The target was a bacterial PD(D/E)XK endonuclease domain-containing protein.

Target sequence: MAVGGGGKIMSSNKSTERQLTGMAGEFLVAGKLFKLGYQVSITLGNAKSIDLYVSFGDSDSRPLCVQVKTLRKPNCFLIRQEDIKEDHIYVFVMLWDISKQEDYYIITGKEIMQNRDHFFGGSYWHEKPSNMPAINLGPLKDGGYKDRWDIFEEMLKSSGA

Starting minibinder sequence: MSPAKKKIKRLIARLAAKIAAAKNKAEMMDVMEDIYALLQQLKAKITDPDDLYVVQEAIDMVEDKMLEARDPEVSDQEVKNNVAEEVEQLLNS

A model of the two together, with the target as the first chain:
């Protein structure tokens, strides 16, 4: 960055903070999957929409494509309906203070699109339905998507059936 | 400056101008959604790594400001000030 003075420092700090948040989420998800015994490739942003590729370690089969979305504060996860890939796995991360465990919500693109009015619908806290390109945290929390790590093995085995 | 970087800078300058003129967070959100869609369309056409970095920085900034506009603890004026500040920094980088 070639901008000097206080403005550059704040812009660099804010841009770095956003990058750290995204990378923290991606590495934490990857770490969980490594701990469970999967092979994981982290794209570091080189694949425009895919953050992780996940496979069984000695398999030549096509890996699972994973997208990770991370928030530090309860809100909604920005994602457009038209960008959803039904065969991708989405991991939504709440990144808490260092003293707290993260929350992970795991859902397939197919599951999102099969219930899209629920995930992209309005909030009870608004006068009208939200039309923001986002998935609300509430549906993820209330729908049983927390810690669905078993879905990775299920999808890898079903792609071989 | 590459043609892609020129387009990115035009889009975020338009964002700042429209946010400054917006009446409330609902109008700010409509503006951000429009600019966000345009940035995503532009990103899909970019192959140069330096241009991809720049468009991703702009997309990430817009996403962050959309979350701020949705946050009831962040005032309308705070969103406007934050957009103006970050856009100015991106335009000058």
């Amino acid at each position: 960055m070639a901008v000097g003075g206080g403005g550059k420092i704040m812009s660099s700090n804010k841009s770095t903070e956003r990058q750290l948040t995204g990378m923290a989420g991606e590495f934490l998800v990857a770490g969980k999957l490594f701990k469970l015994g999967y092979q994981v490739s982290i794209t570091l942003g080189n694949a425009k929409s895919i953050d992780l590729y996940v496979s069984f370690g000695d398999s030549d089969s096509r890996p699972l494509c994973v997208q990770v979305k991370t928030l530090r504060k309860p809100n909604c996860f920005l994602i457009r309906q038209e960008d959803i890939k039904e065969d991708h796995i989405y991991v939504f991360v709440m990144l808490w203070d260092i003293s707290k465990q993260e929350d992970y919500y795991i859902i397939t693109g197919k599951e999102i699109m099969q219930n899209r009015d629920h995930f992209f619908g309005g909030s009870y806290w608004h006068e009208k339905p939200s039309n923001m390109p986002a998935i609300n945290l509430g549906p993820l929390k209330d729908g049983g998507y927390k810690d669905r790590w078993d879905i990775f093995e299920e999808m890898l085995k079903s792609s071989g059936a | 400056m590459s043609p892609a970087k020129k387009k990115i800078k035009r889009l975020i300058a338009r964002l700042a101008a429209k946010i400054a003129a917006a009446k409330n967070k609902a109008e700010m959100m409509d503006v951000m959604e429009d600019i966000y869609a345009l940035l995503q369309q532009l990103k899909a056409k970019i192959t140069d790594p330096d241009d991809l970095y720049v468009v991703q920085e702009a997309i990430d900034m817009v996403e962050d400001k959309m979350l701020e506009a949705r946050d009831p603890e962040v005032s309308d004026q705070e969103v406007k000030n934050n957009v103006a500040e970050e856009v100015e920094q991106l335009l000058n980088s």

All structures and binding effects described here are computed predictions, and none is an experimental measurement.

The first mutant carried Q40W, in helix 2 of the binder, and its predicted binding was much stronger than that of the starting design. Both glutamine and tryptophan lay against target R80, but the broad indole ring probably offered the arginine a better surface. Elsewhere, binder A26 gained a contact with target W125, and binder E33 lost one with target P133. This mutant became the parent, meaning the best design so far, on which later substitutions were made and against which they were judged.

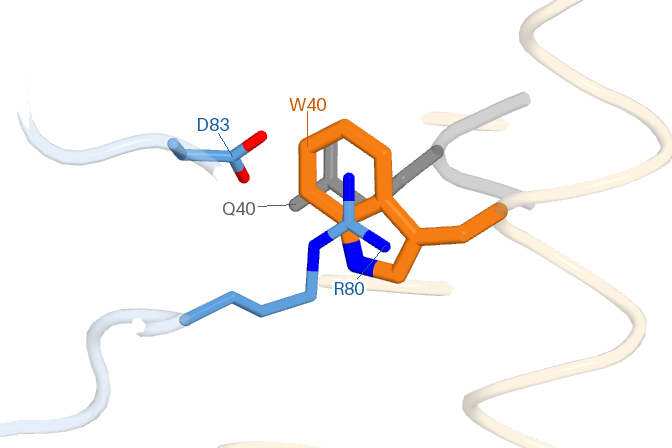
Q40W beside target R80 and D83, with the old side chain in gray, the new one in orange and target residues in blue. Only one of the repeated predictions is pictured each time, with dashes for its possible hydrogen bonds; the discussion ignores those that don't recur across predictions.

E33N in helix 2, with Q56V and D64T in helix 3, was predicted to impair binding. N33 settled against target M132, but V56 gave up the contact with target N46, and T64 made a hydrogen bond to target R18 where aspartate had made a salt bridge. Binder D60 and E63 formed new salt bridges to that arginine, apparently without making up for the losses. The parent was kept.

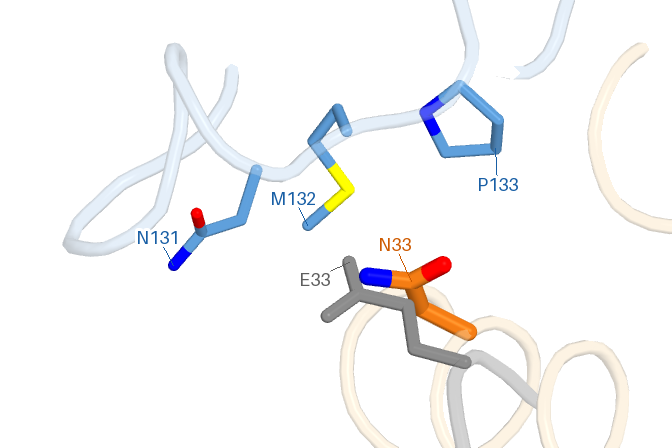
E33N with target N131, M132 and P133.

With M29K in helix 2 and D76P in helix 4, the modelled interaction got stronger. The lysine lost the methionine's packing against target W125 and M132, and position 76 made no lasting contact before or after. The one gain was between binder W40 and target D83, so the contacts do little to explain the result or to single out either substitution. Both were carried forward in the new parent.

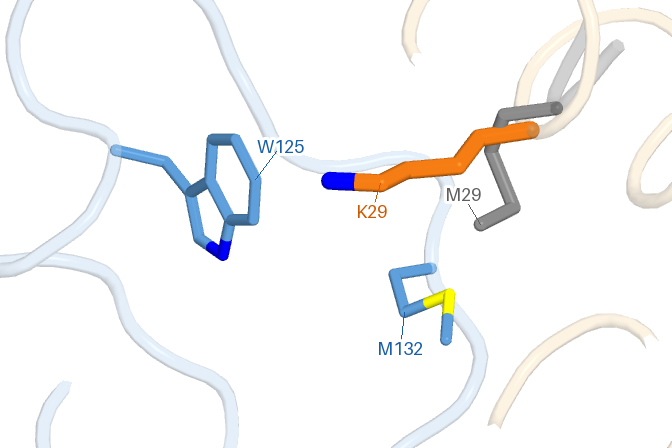
M29K with target W125 and M132.

The next mutant combined D60Q and E68Y in helix 3 with E86S in helix 4, and predicted binding was far weaker. It could not be placed reliably on the target and was dropped. In the parent, E86 had rested against target K14 and formed a salt bridge with target R18, while D60 and E68 only grazed the same pair. Removing three acids near this basic patch plausibly cost electrostatic attraction.

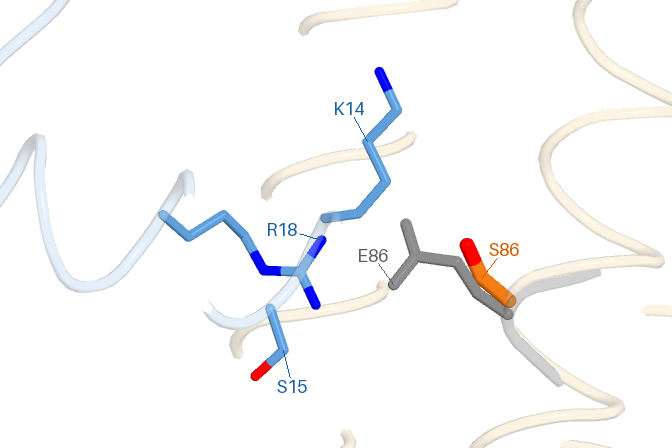
E86S overlaid on the parent's pose, with target K14, S15 and R18.

The reversion W40Q, together with Y53E and E57D in helix 3, was predicted to be very harmful. Q40 still lay against target R80 but no longer reached target D83. Position 53 lost its packing and backbone hydrogen bond with target N46, and position 57 its hydrogen bonds to target S15 and N46. With two patches disturbed together, no single substitution could be blamed, and none was kept.

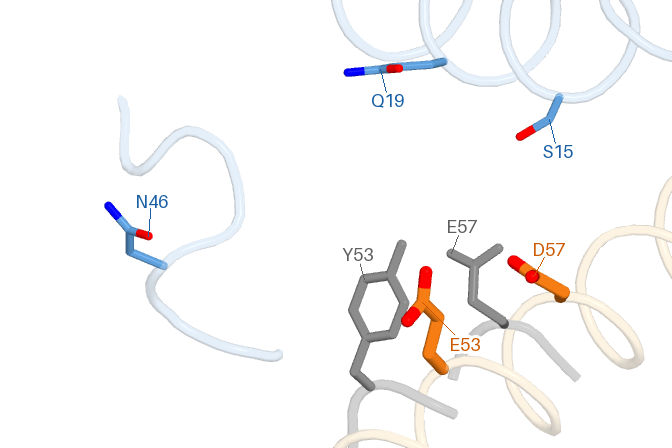
E57D and Y53E with target S15, Q19 and N46.

E57D alone was predicted to diminish binding. The aspartate held the hydrogen bond to target S15 but not the one to target N46, and binder W40 parted from target D83. Since the charge was unchanged, the shorter side chain probably positioned its carboxylate less well between the two polar partners. The parent retained E57.

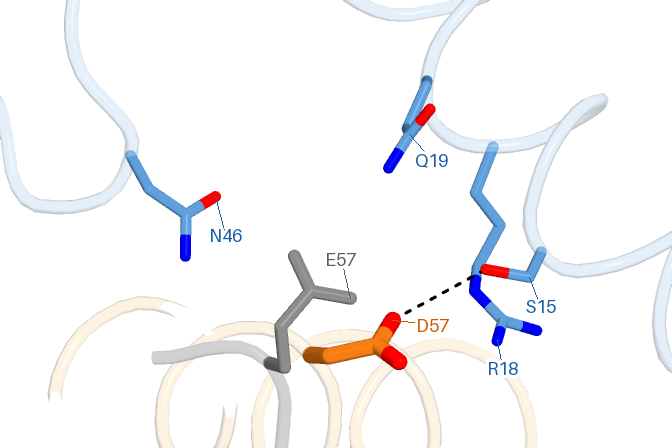
E57D with target S15, R18, Q19 and N46.

Combining W40Q with Q56E and M66Y in helix 3 left predicted binding about the same. The binder shifted, and Q40 both packed against and hydrogen-bonded to target R80. E56 lost touch with target N46 and A47, while Y66 stayed on target M132 and exchanged target P133 for L78. Binder E33 gained backbone-mediated hydrogen bonds with target N131. These gains may have offset the loss of the tryptophan, but the mutant did not replace the parent.

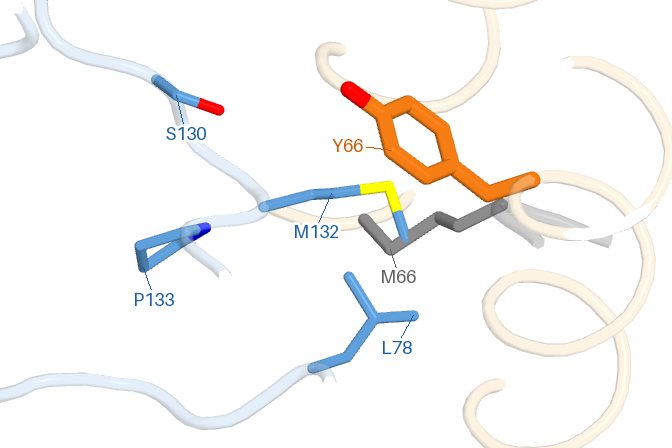
M66Y with target L78, S130, M132 and P133.

E57N and K65A, both in helix 3, were together predicted to be harmless, though without benefit. N57 hydrogen-bonded to target N46 but no longer to target S15, and the alanine removed a positive charge from beside target R18. Relief of that repulsion may have balanced the lost bond, although neither substitution was tested alone. The parent stayed as it was.

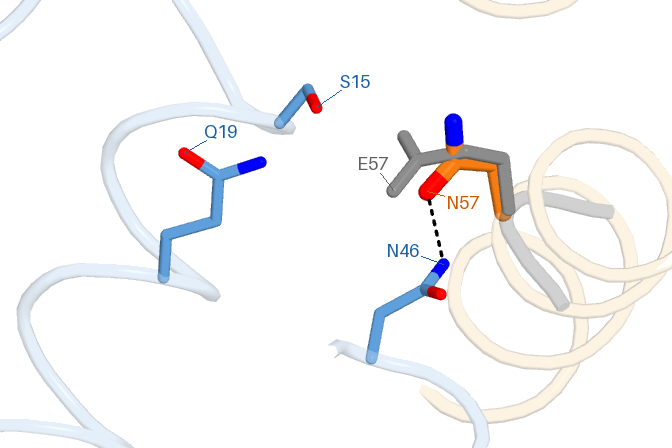
E57N with target S15, Q19 and N46.

M61W, in helix 3, made the modelled interaction much weaker and was discarded. Like the methionine, the tryptophan only brushed target R18. The binder moved, however, separating its W40 from target D83 and its Y53 from target N46. The bulky ring may have been hard to accommodate without disturbing how the helices sat on the target.

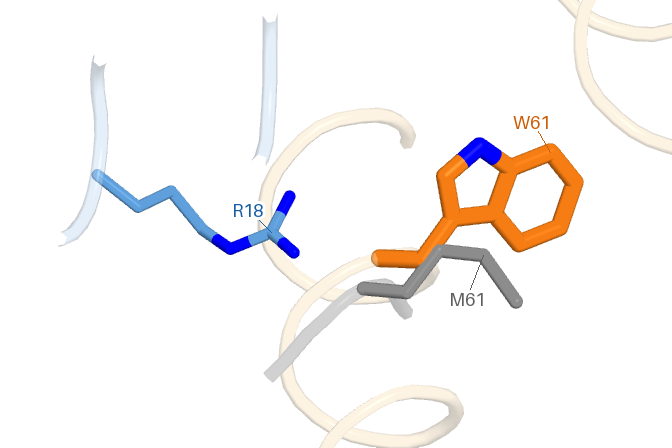
M61W with target R18.

A mutant with I12V in helix 1, M66F in helix 3 and Q89W in helix 4 was predicted to improve binding. F66 nestled against target L78 and M132, a hydrophobic pair well suited to a phenyl ring. W89 lay across target S11 and S12, whereas glutamine had only skimmed target N13, and V12 made no persistent contact. The binder also shifted, bringing its E33 against target S130 and into hydrogen bonds with target N131. Either aromatic residue could have contributed, and all three substitutions passed into the new parent.

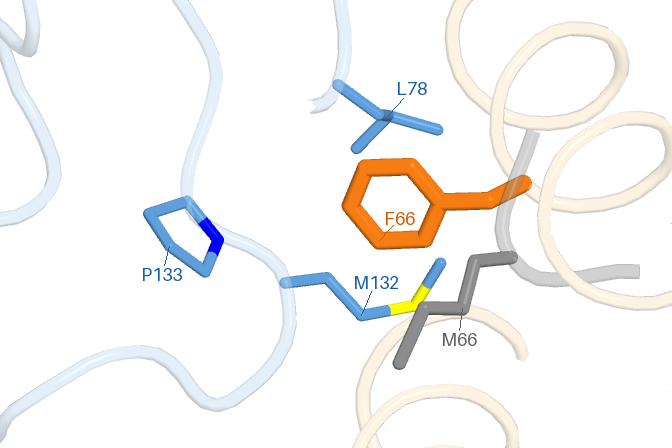
M66F with target L78, M132 and P133.

Predicted binding fell sharply with Y36E and A37D in helix 2 plus V62L in helix 3. The tyrosine had spanned target R80, N131 and M132, of which glutamate retained only M132. D37 lost the alanine's contact with target N131, while L62 touched target M132 as valine had. Replacing a ring and a methyl group with carboxylates probably spoiled the close fit against this target loop. The mutant was not kept.

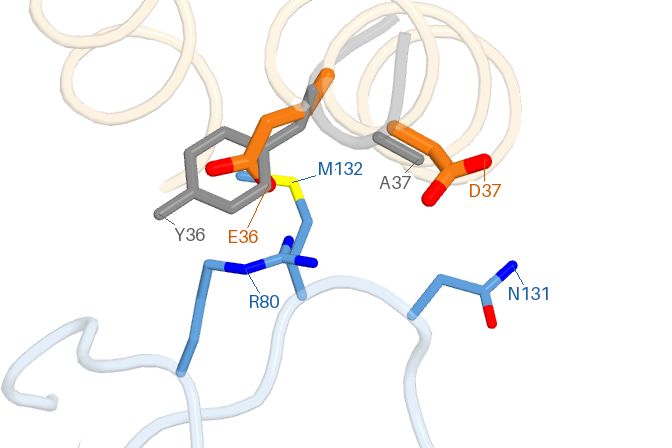
Y36E and A37D with target R80, N131 and M132.

Q56L, in helix 3, made essentially no difference to predicted binding. Leucine rested against target N46 and A47 just as glutamine had, which suggests that this contact relied on the length of the side chain more than on its amide. The parent kept Q56.

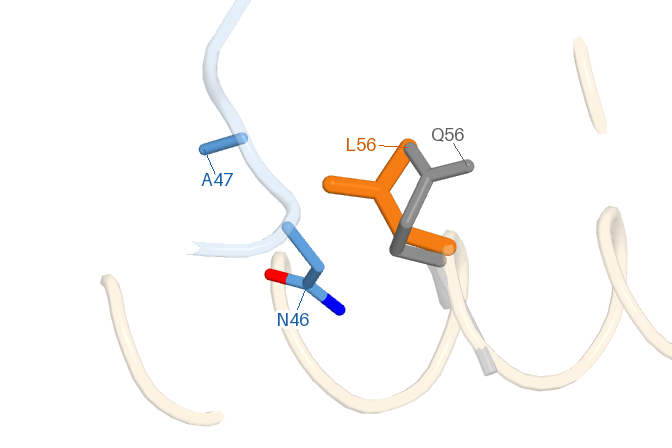
Q56L with target N46 and A47.

D64P, also in helix 3, was predicted to impair binding severely. Proline still touched target R18 but could not form the salt bridge. Other contacts went too, between binder E33 and target N131, binder Y36 and target R80, and binder E57 and target S15. Proline lacks the backbone NH used in helical hydrogen bonding, so distortion of the helix may have compounded the loss of charge. D64 stayed.

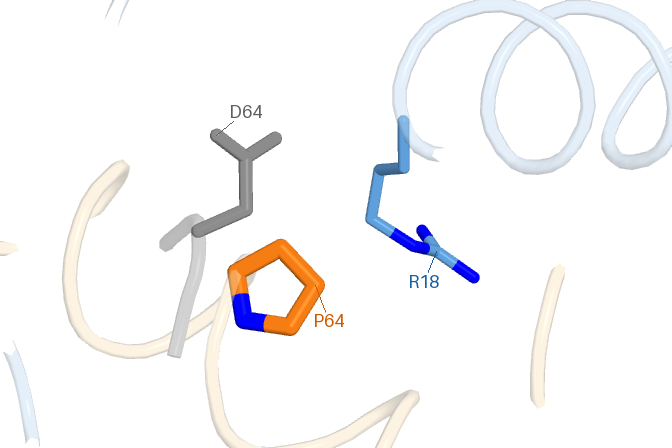
D64P with target R18.

Pairing E63D with L67A in helix 3 gave far weaker predicted binding, and the mutant was set aside. No dependable bound arrangement emerged. In the parent, both residues had leaned on target L78, and L67 had also met target N75 through packing and a backbone hydrogen bond. Shortening both side chains presumably left too little to cover this partly hydrophobic surface.

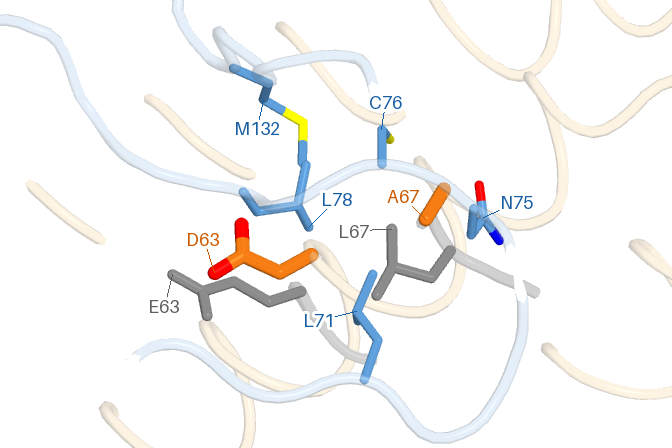
L67A and E63D with target L71, N75, C76, L78 and M132.

Y36R, alone in helix 2, was predicted to diminish binding greatly. The arginine still lay against target R80 and M132 and even hydrogen-bonded to the backbone of target N131. However, binder E33 and A37 lost contacts with that asparagine, and binder V62 left target M132. A positive charge beside target R80 was probably unfavorable, but the earlier mutant containing Y36E also fared badly, hinting that the uncharged ring itself mattered. The tyrosine was retained.

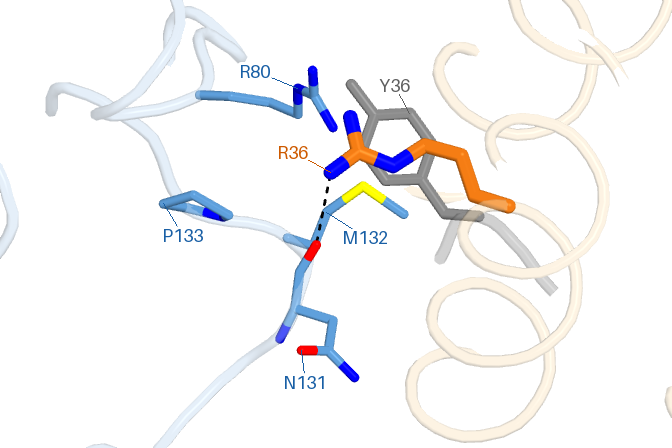
Y36R with target R80, N131, M132 and P133.

When E33Q, E63S and E86Y were made together, in helices 2, 3 and 4, the modelled interaction got much weaker. The mutant's position on the target was too uncertain to assign contacts. In the parent, E33 had engaged target S130, N131 and M132, E63 had touched target L78, and E86 had linked target S12, K14 and R18. Disruption at any of these sites, or the combined loss of negative charge, could have been responsible. The parent was unchanged.

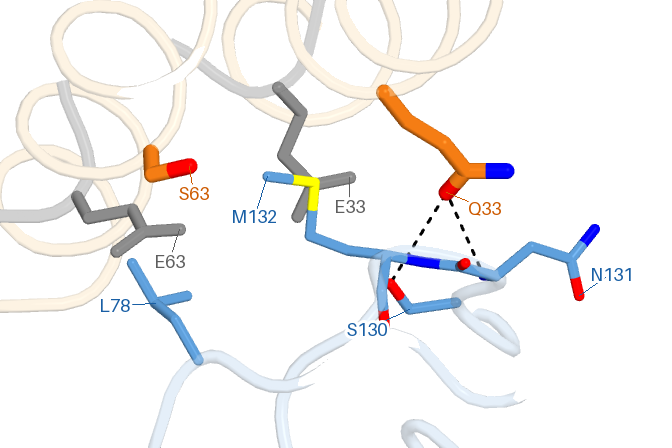
E33Q and E63S with target L78, S130, N131 and M132.

D34Q and A37V in helix 2, with D64E in helix 3, were predicted to be harmful and were not adopted. Q34 made no stable contact, V37 still touched target N131, and E64 preserved the salt bridge to target R18, which binder E57 now joined. Binder E33, though, lost its packing against target S130 and a backbone hydrogen bond to target N131. The branched valine may have crowded that loop, but its effect was not isolated.

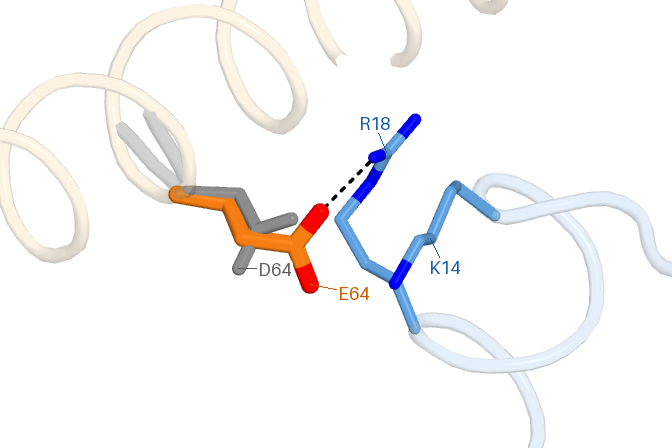
D64E with target K14 and R18.

With Q56A in helix 3 and W89E in helix 4, predicted binding was weaker than the parent's. Alanine no longer reached target N46 and A47, and glutamate did not reproduce the tryptophan's contact with target S11 and S12. Both substitutions removed packing surface, which likely explains the decline, and neither was kept.

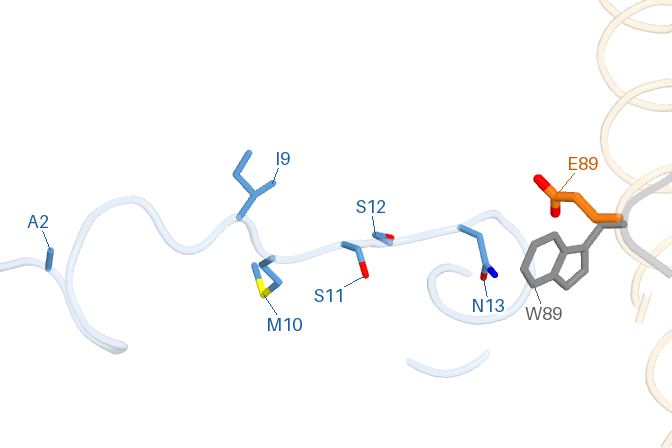
W89E with target A2, I9, M10, S11, S12 and N13.

The best design overall carried I12V, M29K, Q40W, M66F, D76P and Q89W. Its interface was modelled with confidence, and its predicted binding was much stronger than that of the starting design.

Final minibinder sequence: MSPAKKKIKRLVARLAAKIAAAKNKAEMKDVMEDIYALLWQLKAKITDPDDLYVVQEAIDMVEDKFLEARDPEVSPQEVKNNVAEEVEWLLNS

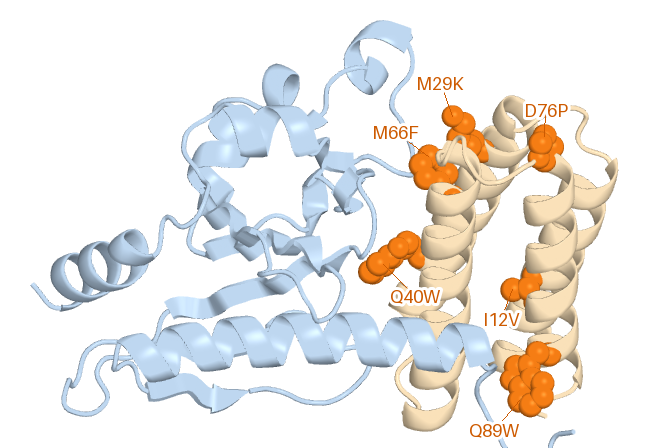
The final complex, with the target in pale blue, the binder in pale orange and side chains that differ from the start as orange spheres.

For this target, the predictions favored a binder that combines aromatic packing with well-placed acids. The clearest single-substitution evidence was for tryptophan at binder position 40, against target R80, and tyrosine at 36, across target R80, N131 and M132. Binder F66 on target L78 and M132, and binder W89 on target S11 and S12, were favored as part of a combination. Combined substitutions also supported keeping full-length side chains at binder E63 and L67 over target L78, and binder E33 and the small A37 beside the target loop around N131.

On the polar side, the predictions favored acids at binder positions 64 and 86, facing target R18, and a glutamate at 57 long enough to bridge target S15 and N46. Nearby, binder Y53 lay against target N46, and position 56 accepted either glutamine or leucine. The changes to avoid were charged residues at binder position 36, aspartate at 57, tryptophan at 61, proline within helix 3 at 64, trimming 63 and 67 together, and removing several acids from the binding face at once.